Designing a minibinder against a Lachnospiraceae Rho guanine nucleotide exchange factor

The binder covered a surface of β-strands and connecting loops, mixing aromatic, aliphatic and polar side chains, on a Rho guanine nucleotide exchange factor from Lachnospiraceae. All structures and binding effects here were model predictions, and experiments might show otherwise.

Target sequence: MKEFVDIEISGSHLRYDENDPIAVNISGNHYIDGDIHKITYVEEAQGFDEIILNTIIVKKNRVEIIKEGVVNSRMVFANNTRYKTIYDTPFGRLDMETETKLLLIDMSEEEINVYVEYILYIEGDRASNSKMRIHIVEAVDRVDNKGG

Starting binder: MDAKEITEKFKEILKILEKLIKKSNSSEIFELYREVFKKFVLFLEFYGYGDVDLDEAKETLEKLAKRAAKALEKQ

Here is the predicted structure of the unmutated complex.
């Protein structure tokens, strides 16, 4: 899998309708070390005019999502796992916990697919039932374009 | 109201409540601050995946803003 990737992330935290959810499409970087895939991308924090560096670590049965910048957090998903973390912002820190209900990972030479269902707890209270899909593909090589 | 405007309003409310906490040291105002902060973090997490109900977020924000305004009036 090449260094440059296209990343599509979508989640579902809302009252459902039958329309397709809006997905976030981002360009990023991919590095592999043995069986460990590391994907990095930068996002602009909503309303902060600042950036967040995101690192997605994918292993055979585990996914970690690390945010660094104006917001700092680390979420870990693995089947049959509850993971406690601290969500750190300029306005304070929150104790968060994720309870993984389902994690599916499918990897090939060209793409990575992650699907997770989890319960999010904030300060001990159940805050949401969440679903997240991450699709990572090699960035399309530039083919010869006809002259402009 | 878009997501950036909602974010700025959450930040404004939190800053107002922080000042009130410093002035009064009220546990009631501190608990309101924590509630606004938890709702703000949820909004940020849901928006980060492109899947947030902006109308619901706006209604939540308006309720919290009214409570903060009442706390300010009791100064």
């Amino acid at each position: 899998m090449k260094e440059f990737v296209d990343i599509e992330i979508s989640g579902s935290h809302l009252r459902y309708d039958e329309n397709d959810p809006i997905a976030v499409n981002i360009s990023g970087n991919h590095y592999i070390d043995g069986d460990i895939h590391k994907i990095t991308y930068v996002e602009e924090a909503q309303g902060f005019d600042e950036i967040i560096l995101n690192t997605i670590i994918v292993k055979k049965n585990r996914v970690e999502i690390i945010k660094e910048g104006v917001v700092n957090s680390r979420m870990v998903f693995a089947n049959n796992t509850r993971y406690k973390t601290i969500y750190d912002t300029p306005f304070g820190r929150l104790d968060m916990e994720t309870e993984t209900k389902l994690l599916l990972i499918d990897m090939s030479e060209e793409e990575i697919n992650v699907y997770v269902e989890y319960i999010l707890y904030i300060e001990g209270d159940r805050a949401s039932n969440s679903k997240m899909r991450i699709h990572i593909v090699e960035a399309v090589d530039r083919v010869d374009n006809k002259g402009g | 109201m878009d997501a950036k405007e909602i974010t700025e309003k959450f930040k404004e409310i939190l800053k107002i409540l922080e000042k009130l906490i410093k002035k009064s040291n009220s546990s009631e105002i501190f608990e309101l601050y924590r509630e606004v902060f938890k709702k703000f973090v949820l909004f940020l997490e849901f928006y980060g995946y492109g899947d947030v109900d902006l109308d619901e977020a706006k209604e939540t924000l308006e309720k919290l803003a009214k409570r903060a305004a009442k706390a300010l009036e009791k100064q």

The 75-residue binder faced the target mainly with its first two helices and the loop after them. Each variant was built on and compared with the baseline, the best design up to that point.

Variant 1. Versus the baseline, histidine in place of Leu14 with proline in place of Tyr47 was predicted to bind worse. Leu14 in helix 1 had rested on target Phe91, and Tyr47 in helix 2 on target Gln46. The variant could not be placed reliably, so its contacts were unknown. Proline may have disrupted the helix, but either swap could have been responsible. Both were discarded.

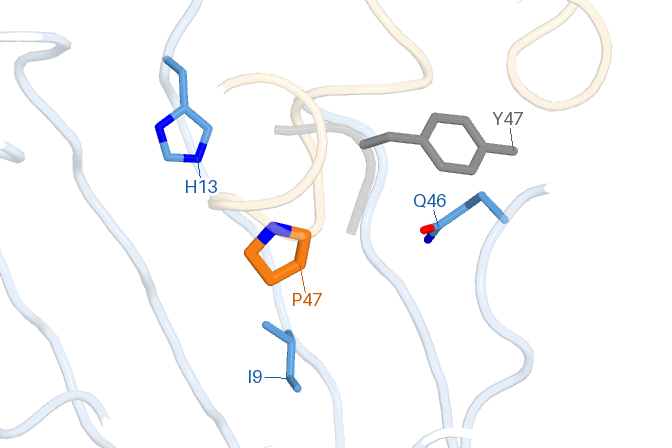
Proline in place of Tyr47, overlaid on the earlier pose near target Ile9, His13 and Gln46, with the old side chain gray, the new one orange and target residues blue. Dashes in these pictures mark polar contacts in a single prediction; the text goes by what most predictions agree on, which may be fewer bonds.

Variant 2. The predicted consequence of methionine in place of Asp51 was strengthened binding. In the loop after helix 2, aspartate had touched target Gly11 and Ser12 and hydrogen-bonded to the backbone of Ser12 and His13. Methionine touched the same pair, bonded to His13 through its own backbone, and reached target Ser130 and Met132. The added nonpolar packing probably outweighed a lost salt bridge between binder Lys4 and target Asp49. This became the baseline.

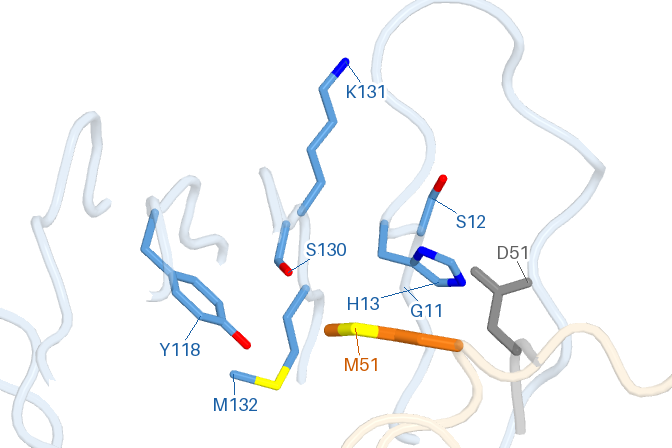
Methionine in place of Asp51, with target Gly11, Ser12, His13, Ser130 and Met132.

Variant 3. With tyrosine in place of Lys4 and arginine in place of Lys11, both in helix 1, the binder's hold was expected to stay about the same. Tyrosine settled on target Gly47, which Lys4 had only grazed. Arginine kept lysine's hydrogen bond to the Gly47 backbone and its contact with target Phe91, adding packing on Gly47 and Phe48. The two long, basic residues seemed to do much the same job. Neither swap was kept.

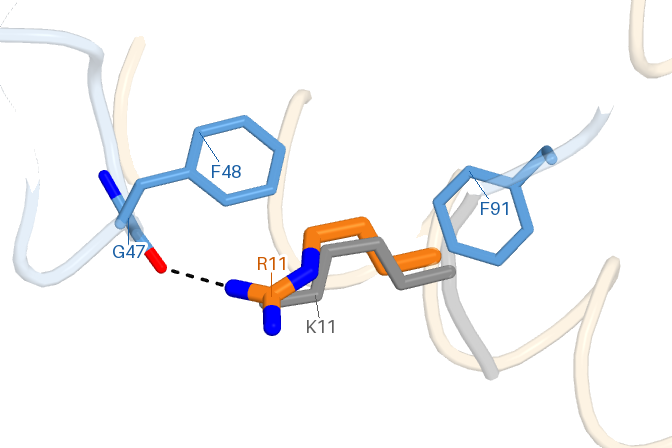
Arginine in place of Lys11, with target Gly47, Phe48 and Phe91.

Variant 4. Versus the baseline, alanine in place of Val41 with asparagine in place of Gln75 was predicted to bind better. In helix 2, valine had touched target Tyr87 and Leu94, whereas alanine touched only Tyr87. Terminal residue 75 made no lasting contact in either form. Binder Tyr49 gained contact with target Lys67, while binder Glu45 lost a hydrogen bond to Tyr87. A smaller residue may have let the helix settle better, although the swaps were not separated. Both were carried forward.

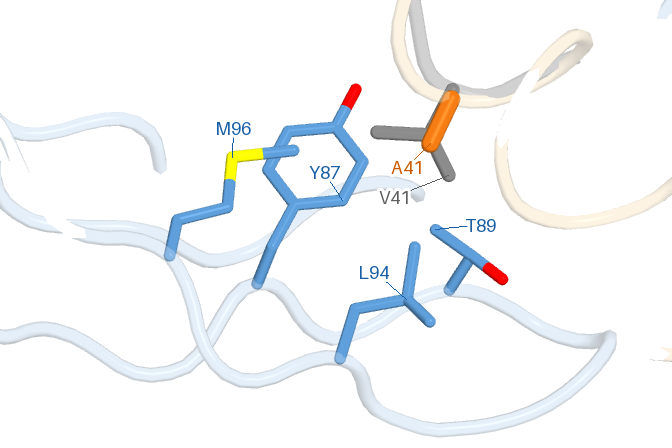
Alanine in place of Val41, with target Tyr87, Thr89, Leu94 and Met96.

Variant 5. Arginine in place of Glu45 with glutamine in place of Gly48, both in helix 2, greatly weakened predicted binding. Glutamate had lain against target Tyr87 and Met96, but arginine touched Met75 instead. Glutamine pressed on target Glu43 and Lys67, where glycine had made little contact. The charge reversal near Lys67 or the added bulk could have been at fault, and both swaps were dropped.

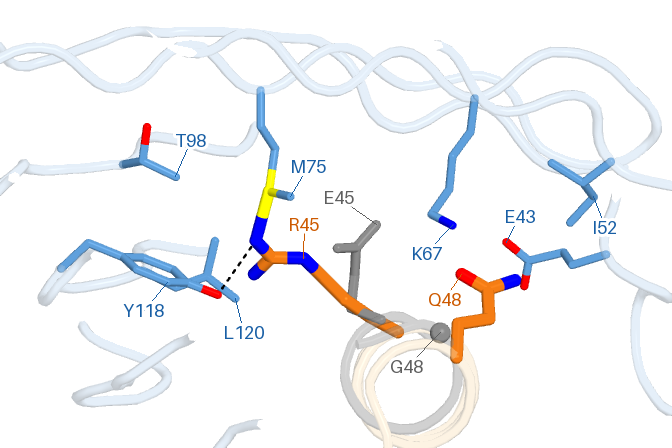
Arginine in place of Glu45 and glutamine in place of Gly48, with target Glu43, Lys67 and Met75.

Variant 6. Provided valine was in place of Leu14 and glutamine in place of Leu42, the binder's hold was expected to loosen. Valine still touched target Phe91. In helix 2, Leu42 had packed against target Ile122 and Ala127; glutamine kept the former contact and hydrogen-bonded to the backbone of the latter. A polar amide may have suited this nonpolar patch poorly, though the shorter valine could also have mattered. The baseline stood.

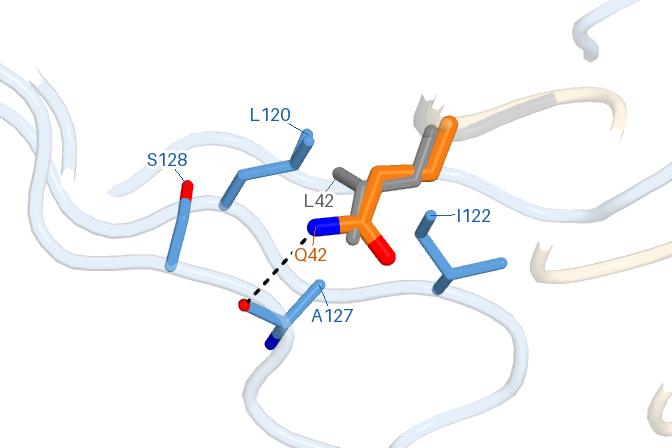
Glutamine in place of Leu42, with target Leu120, Ile122, Ala127 and Ser128.

Variant 7. Versus the baseline, leucine in place of Phe46 with serine in place of Gly48 was computed to bind better. Leucine, in helix 2, kept phenylalanine's contact with target His13 but gave up Ser128. Serine hydrogen-bonded to target Glu43 and Lys67, which suited a hydroxyl able both to donate and to accept. These bonds plausibly offset some packing lost by binder Leu42 and Met51, but neither swap was tested alone. Both entered the baseline.

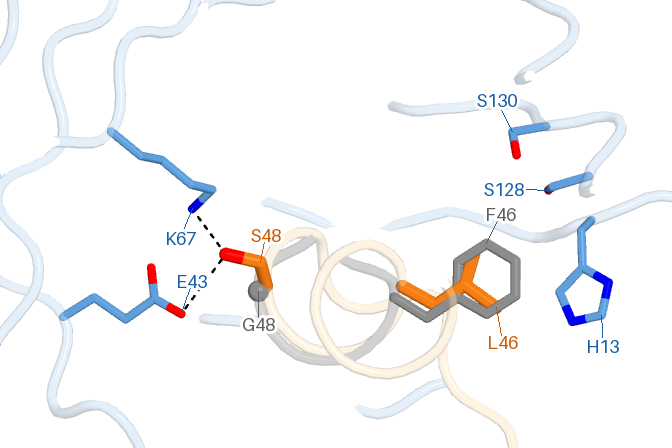
Leucine in place of Phe46 and serine in place of Gly48, with target His13, Glu43, Lys67 and Ser128.

Variant 8. The modelled consequence of isoleucine in place of Glu45 was weakened binding. Isoleucine added target Met75 and Leu120 to glutamate's contacts with Tyr87 and Met96, but binder Ser48 lost both its hydrogen bonds. The extra packing apparently did not repay that loss. Glutamate, whose charge may have complemented nearby target Lys67, was retained.

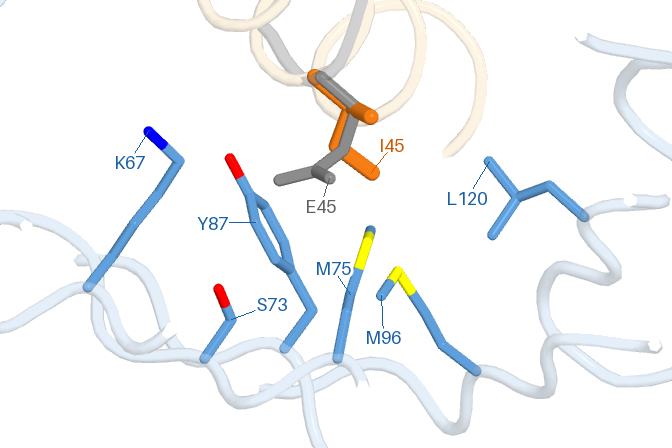
Isoleucine in place of Glu45, with target Lys67, Met75, Tyr87, Met96 and Leu120.

Variant 9. With serine in place of Ala3 and methionine in place of Leu14, the predicted hold was essentially unchanged. Residue 3, early in helix 1, only brushed target Gln46 in either form. Methionine lay on target Phe91 as leucine had, suggesting that either sizeable nonpolar chain could cover the ring. The baseline stayed as it was.

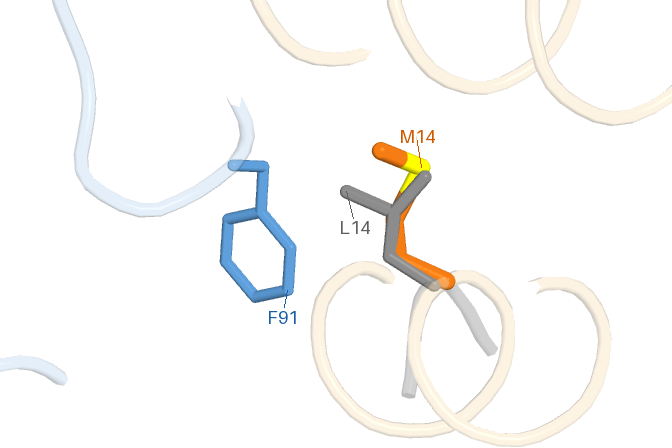
Methionine in place of Leu14, with target Phe91.

Variant 10. Versus the baseline, threonine in place of Leu42 with arginine in place of Leu46 was predicted to bind worse. Threonine scarcely reached target Ala127, on which leucine had rested. Arginine kept the contact with target His13 and added hydrogen bonds to it and to the Ala127 backbone. These may not have made up for the lost packing, or arginine may have carried its own cost. Neither swap was kept.

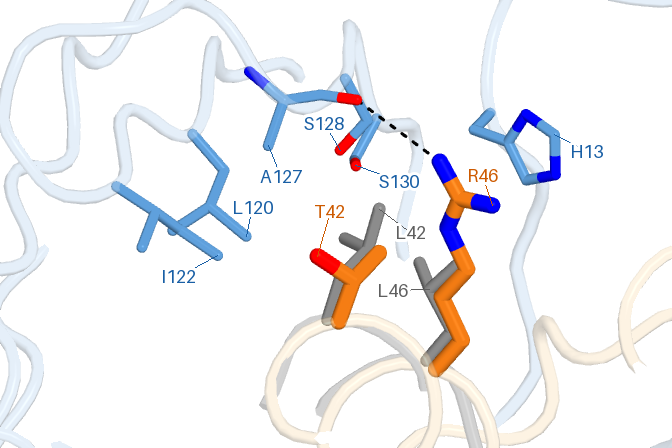
Threonine in place of Leu42 and arginine in place of Leu46, with target His13, Ile122 and Ala127.

Variant 11. Glutamine in place of Leu42, this time alone, weakened predicted binding. It touched target Ala127 as leucine had and added a hydrogen bond to that residue's backbone. One bond probably could not pay for stripping water from an amide beside nonpolar groups. Leucine stayed.

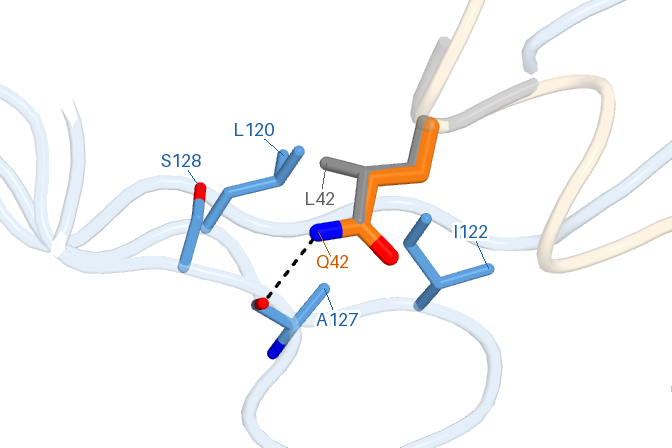
Glutamine in place of Leu42, with target Ile122, Ala127 and Ser128.

Variant 12. Provided leucine was in place of Lys11 and isoleucine in place of Gly50, the hold was expected to loosen sharply. Leucine kept lysine's packing on target Phe48 and Phe91 but could not hydrogen-bond to Gly47. In the loop after helix 2, isoleucine pressed on target Ile9, Ile22 and Val24, which glycine had only skimmed, and binder Tyr49 lost contact with Ile9. The missing bond, a crowded loop or both may have done the damage. The swaps were discarded.

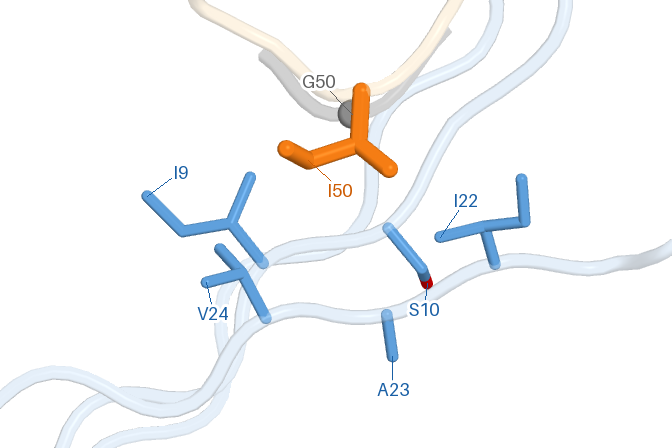
Isoleucine in place of Gly50, with target Ile9, Ile22 and Val24.

Variant 13. Versus the baseline, asparagine in place of Ser48 was predicted to bind far worse. Serine's hydrogen bonds to target Glu43 and Lys67 vanished, and asparagine hardly touched either. Binder Thr7 and Lys11 also lost contact with target Phe48. With the glutamine of variant 5, this suggested that the site wanted a small side chain as well as a polar one. Serine was retained.

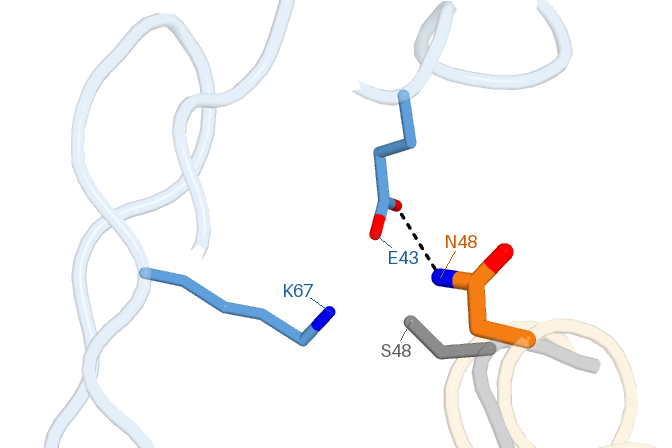
Asparagine in place of Ser48, with target Glu43 and Lys67.

Variant 14. The computed consequence of tyrosine in place of Ala41 with phenylalanine in place of Leu42 was greatly weakened binding. Tyrosine extended beyond target Tyr87 to Thr89 and Leu94, and phenylalanine beyond Ala127 to His13, Leu120, Ile122 and Ser128. Yet binder Thr7 and Lys11 again lost target Phe48, as though the rings had propped the binder away from the surface. Both swaps were dropped.

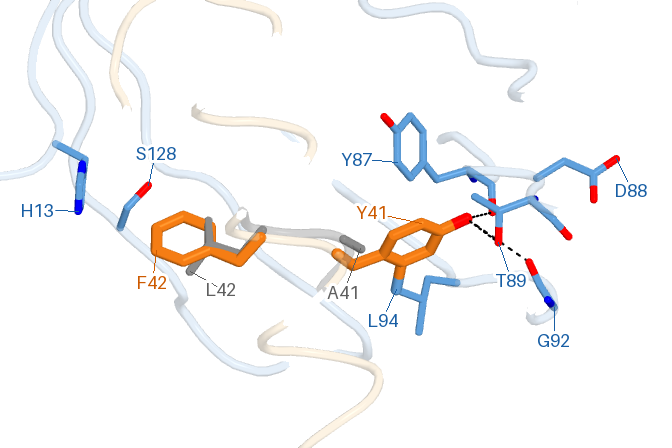
Tyrosine in place of Ala41 and phenylalanine in place of Leu42, with target His13, Tyr87, Thr89, Leu94 and Ser128.

Variant 15. With glutamine in place of Ala3 and methionine in place of Ala41, the hold was expected to loosen greatly. Residue 3 still only grazed target Gln46. Methionine, like tyrosine before it, added target Thr89 and Leu94 to alanine's contact with Tyr87, while binder Thr7 lost Gln46 and Lys11 lost Phe48. Bulk at position 41 was the likelier cause, though it was not isolated. The baseline stood.

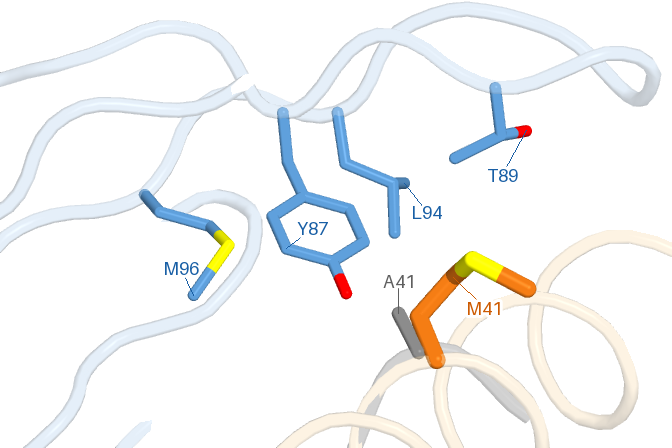
Methionine in place of Ala41, with target Tyr87, Thr89 and Leu94.

Variant 16. Versus the baseline, arginine in place of Glu18 with asparagine in place of Tyr47 was predicted to bind better. In helix 1, glutamate had made no lasting contact, whereas arginine lay against target Phe91, as suits a cation beside an aromatic ring. Asparagine replaced tyrosine's packing on target Gln46 with a hydrogen bond. Binder Leu42 regained target Ile122, although Glu45 lost Tyr87 and Met96. Either swap could have supplied the gain, and both were kept.

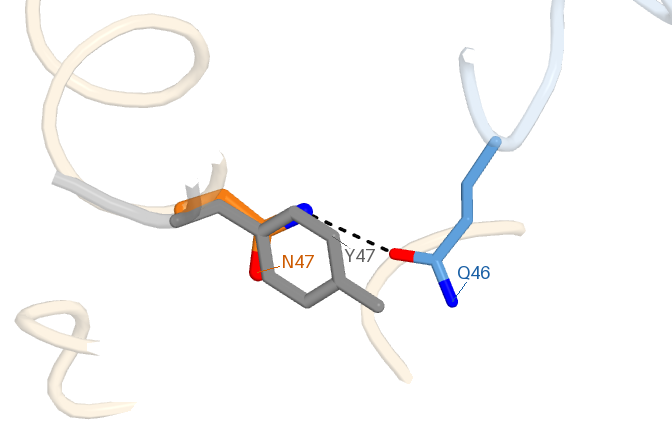
Asparagine in place of Tyr47, with target Gln46.

Variant 16 was the best design overall, with a confidently modelled interface and far better predicted binding than the start. It carried Arg18, Ala41, Leu46, Asn47, Ser48, Met51 and Asn75.

Final binder: MDAKEITEKFKEILKILRKLIKKSNSSEIFELYREVFKKFALFLELNSYGMVDLDEAKETLEKLAKRAAKALEKN

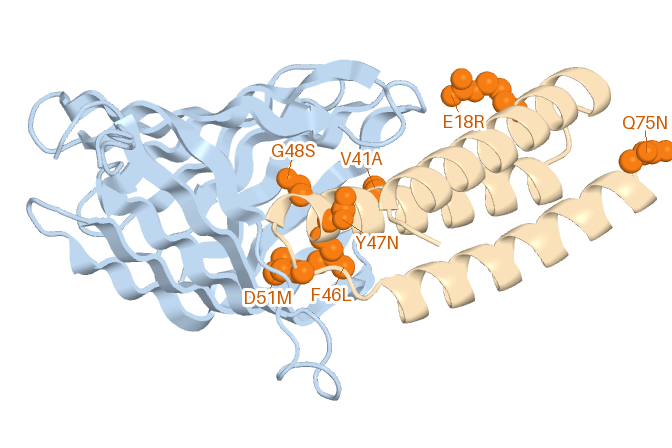
The final complex, with the target pale blue, the binder pale orange and side chains that differ from the start as orange spheres.

The predictions favored a binder that surrounded target Phe48 and Phe91. Binder Lys11, Leu14, Lys15, Arg18, Phe37 and Phe40 supplied that packing, with lysine or arginine at 11 also bonding to the target Gly47 backbone, and leucine or methionine serving at 14. Binder Arg34 and Lys38, never varied, formed salt bridges with target Glu123 and Asp125.

Along helix 2, the favored designs had a small residue at 41 against target Tyr87, leucine at 42 against Ile122 and Ala127, glutamate at 45 and leucine at 46 against His13. Asparagine at 47 and serine at 48 met target Gln46, Glu43 and Lys67 with hydrogen bonds. Beyond them, Tyr49 packed on the strands, position 50 stayed glycine, and position 51 favored methionine over aspartate.

The predictions argued against bulk at 41, polar residues at 42, arginine or isoleucine at 45, and amides at 48, and less certainly against proline at 47 and isoleucine at 50. Extra contacts at one position often came with weaker predicted binding when contacts elsewhere were lost.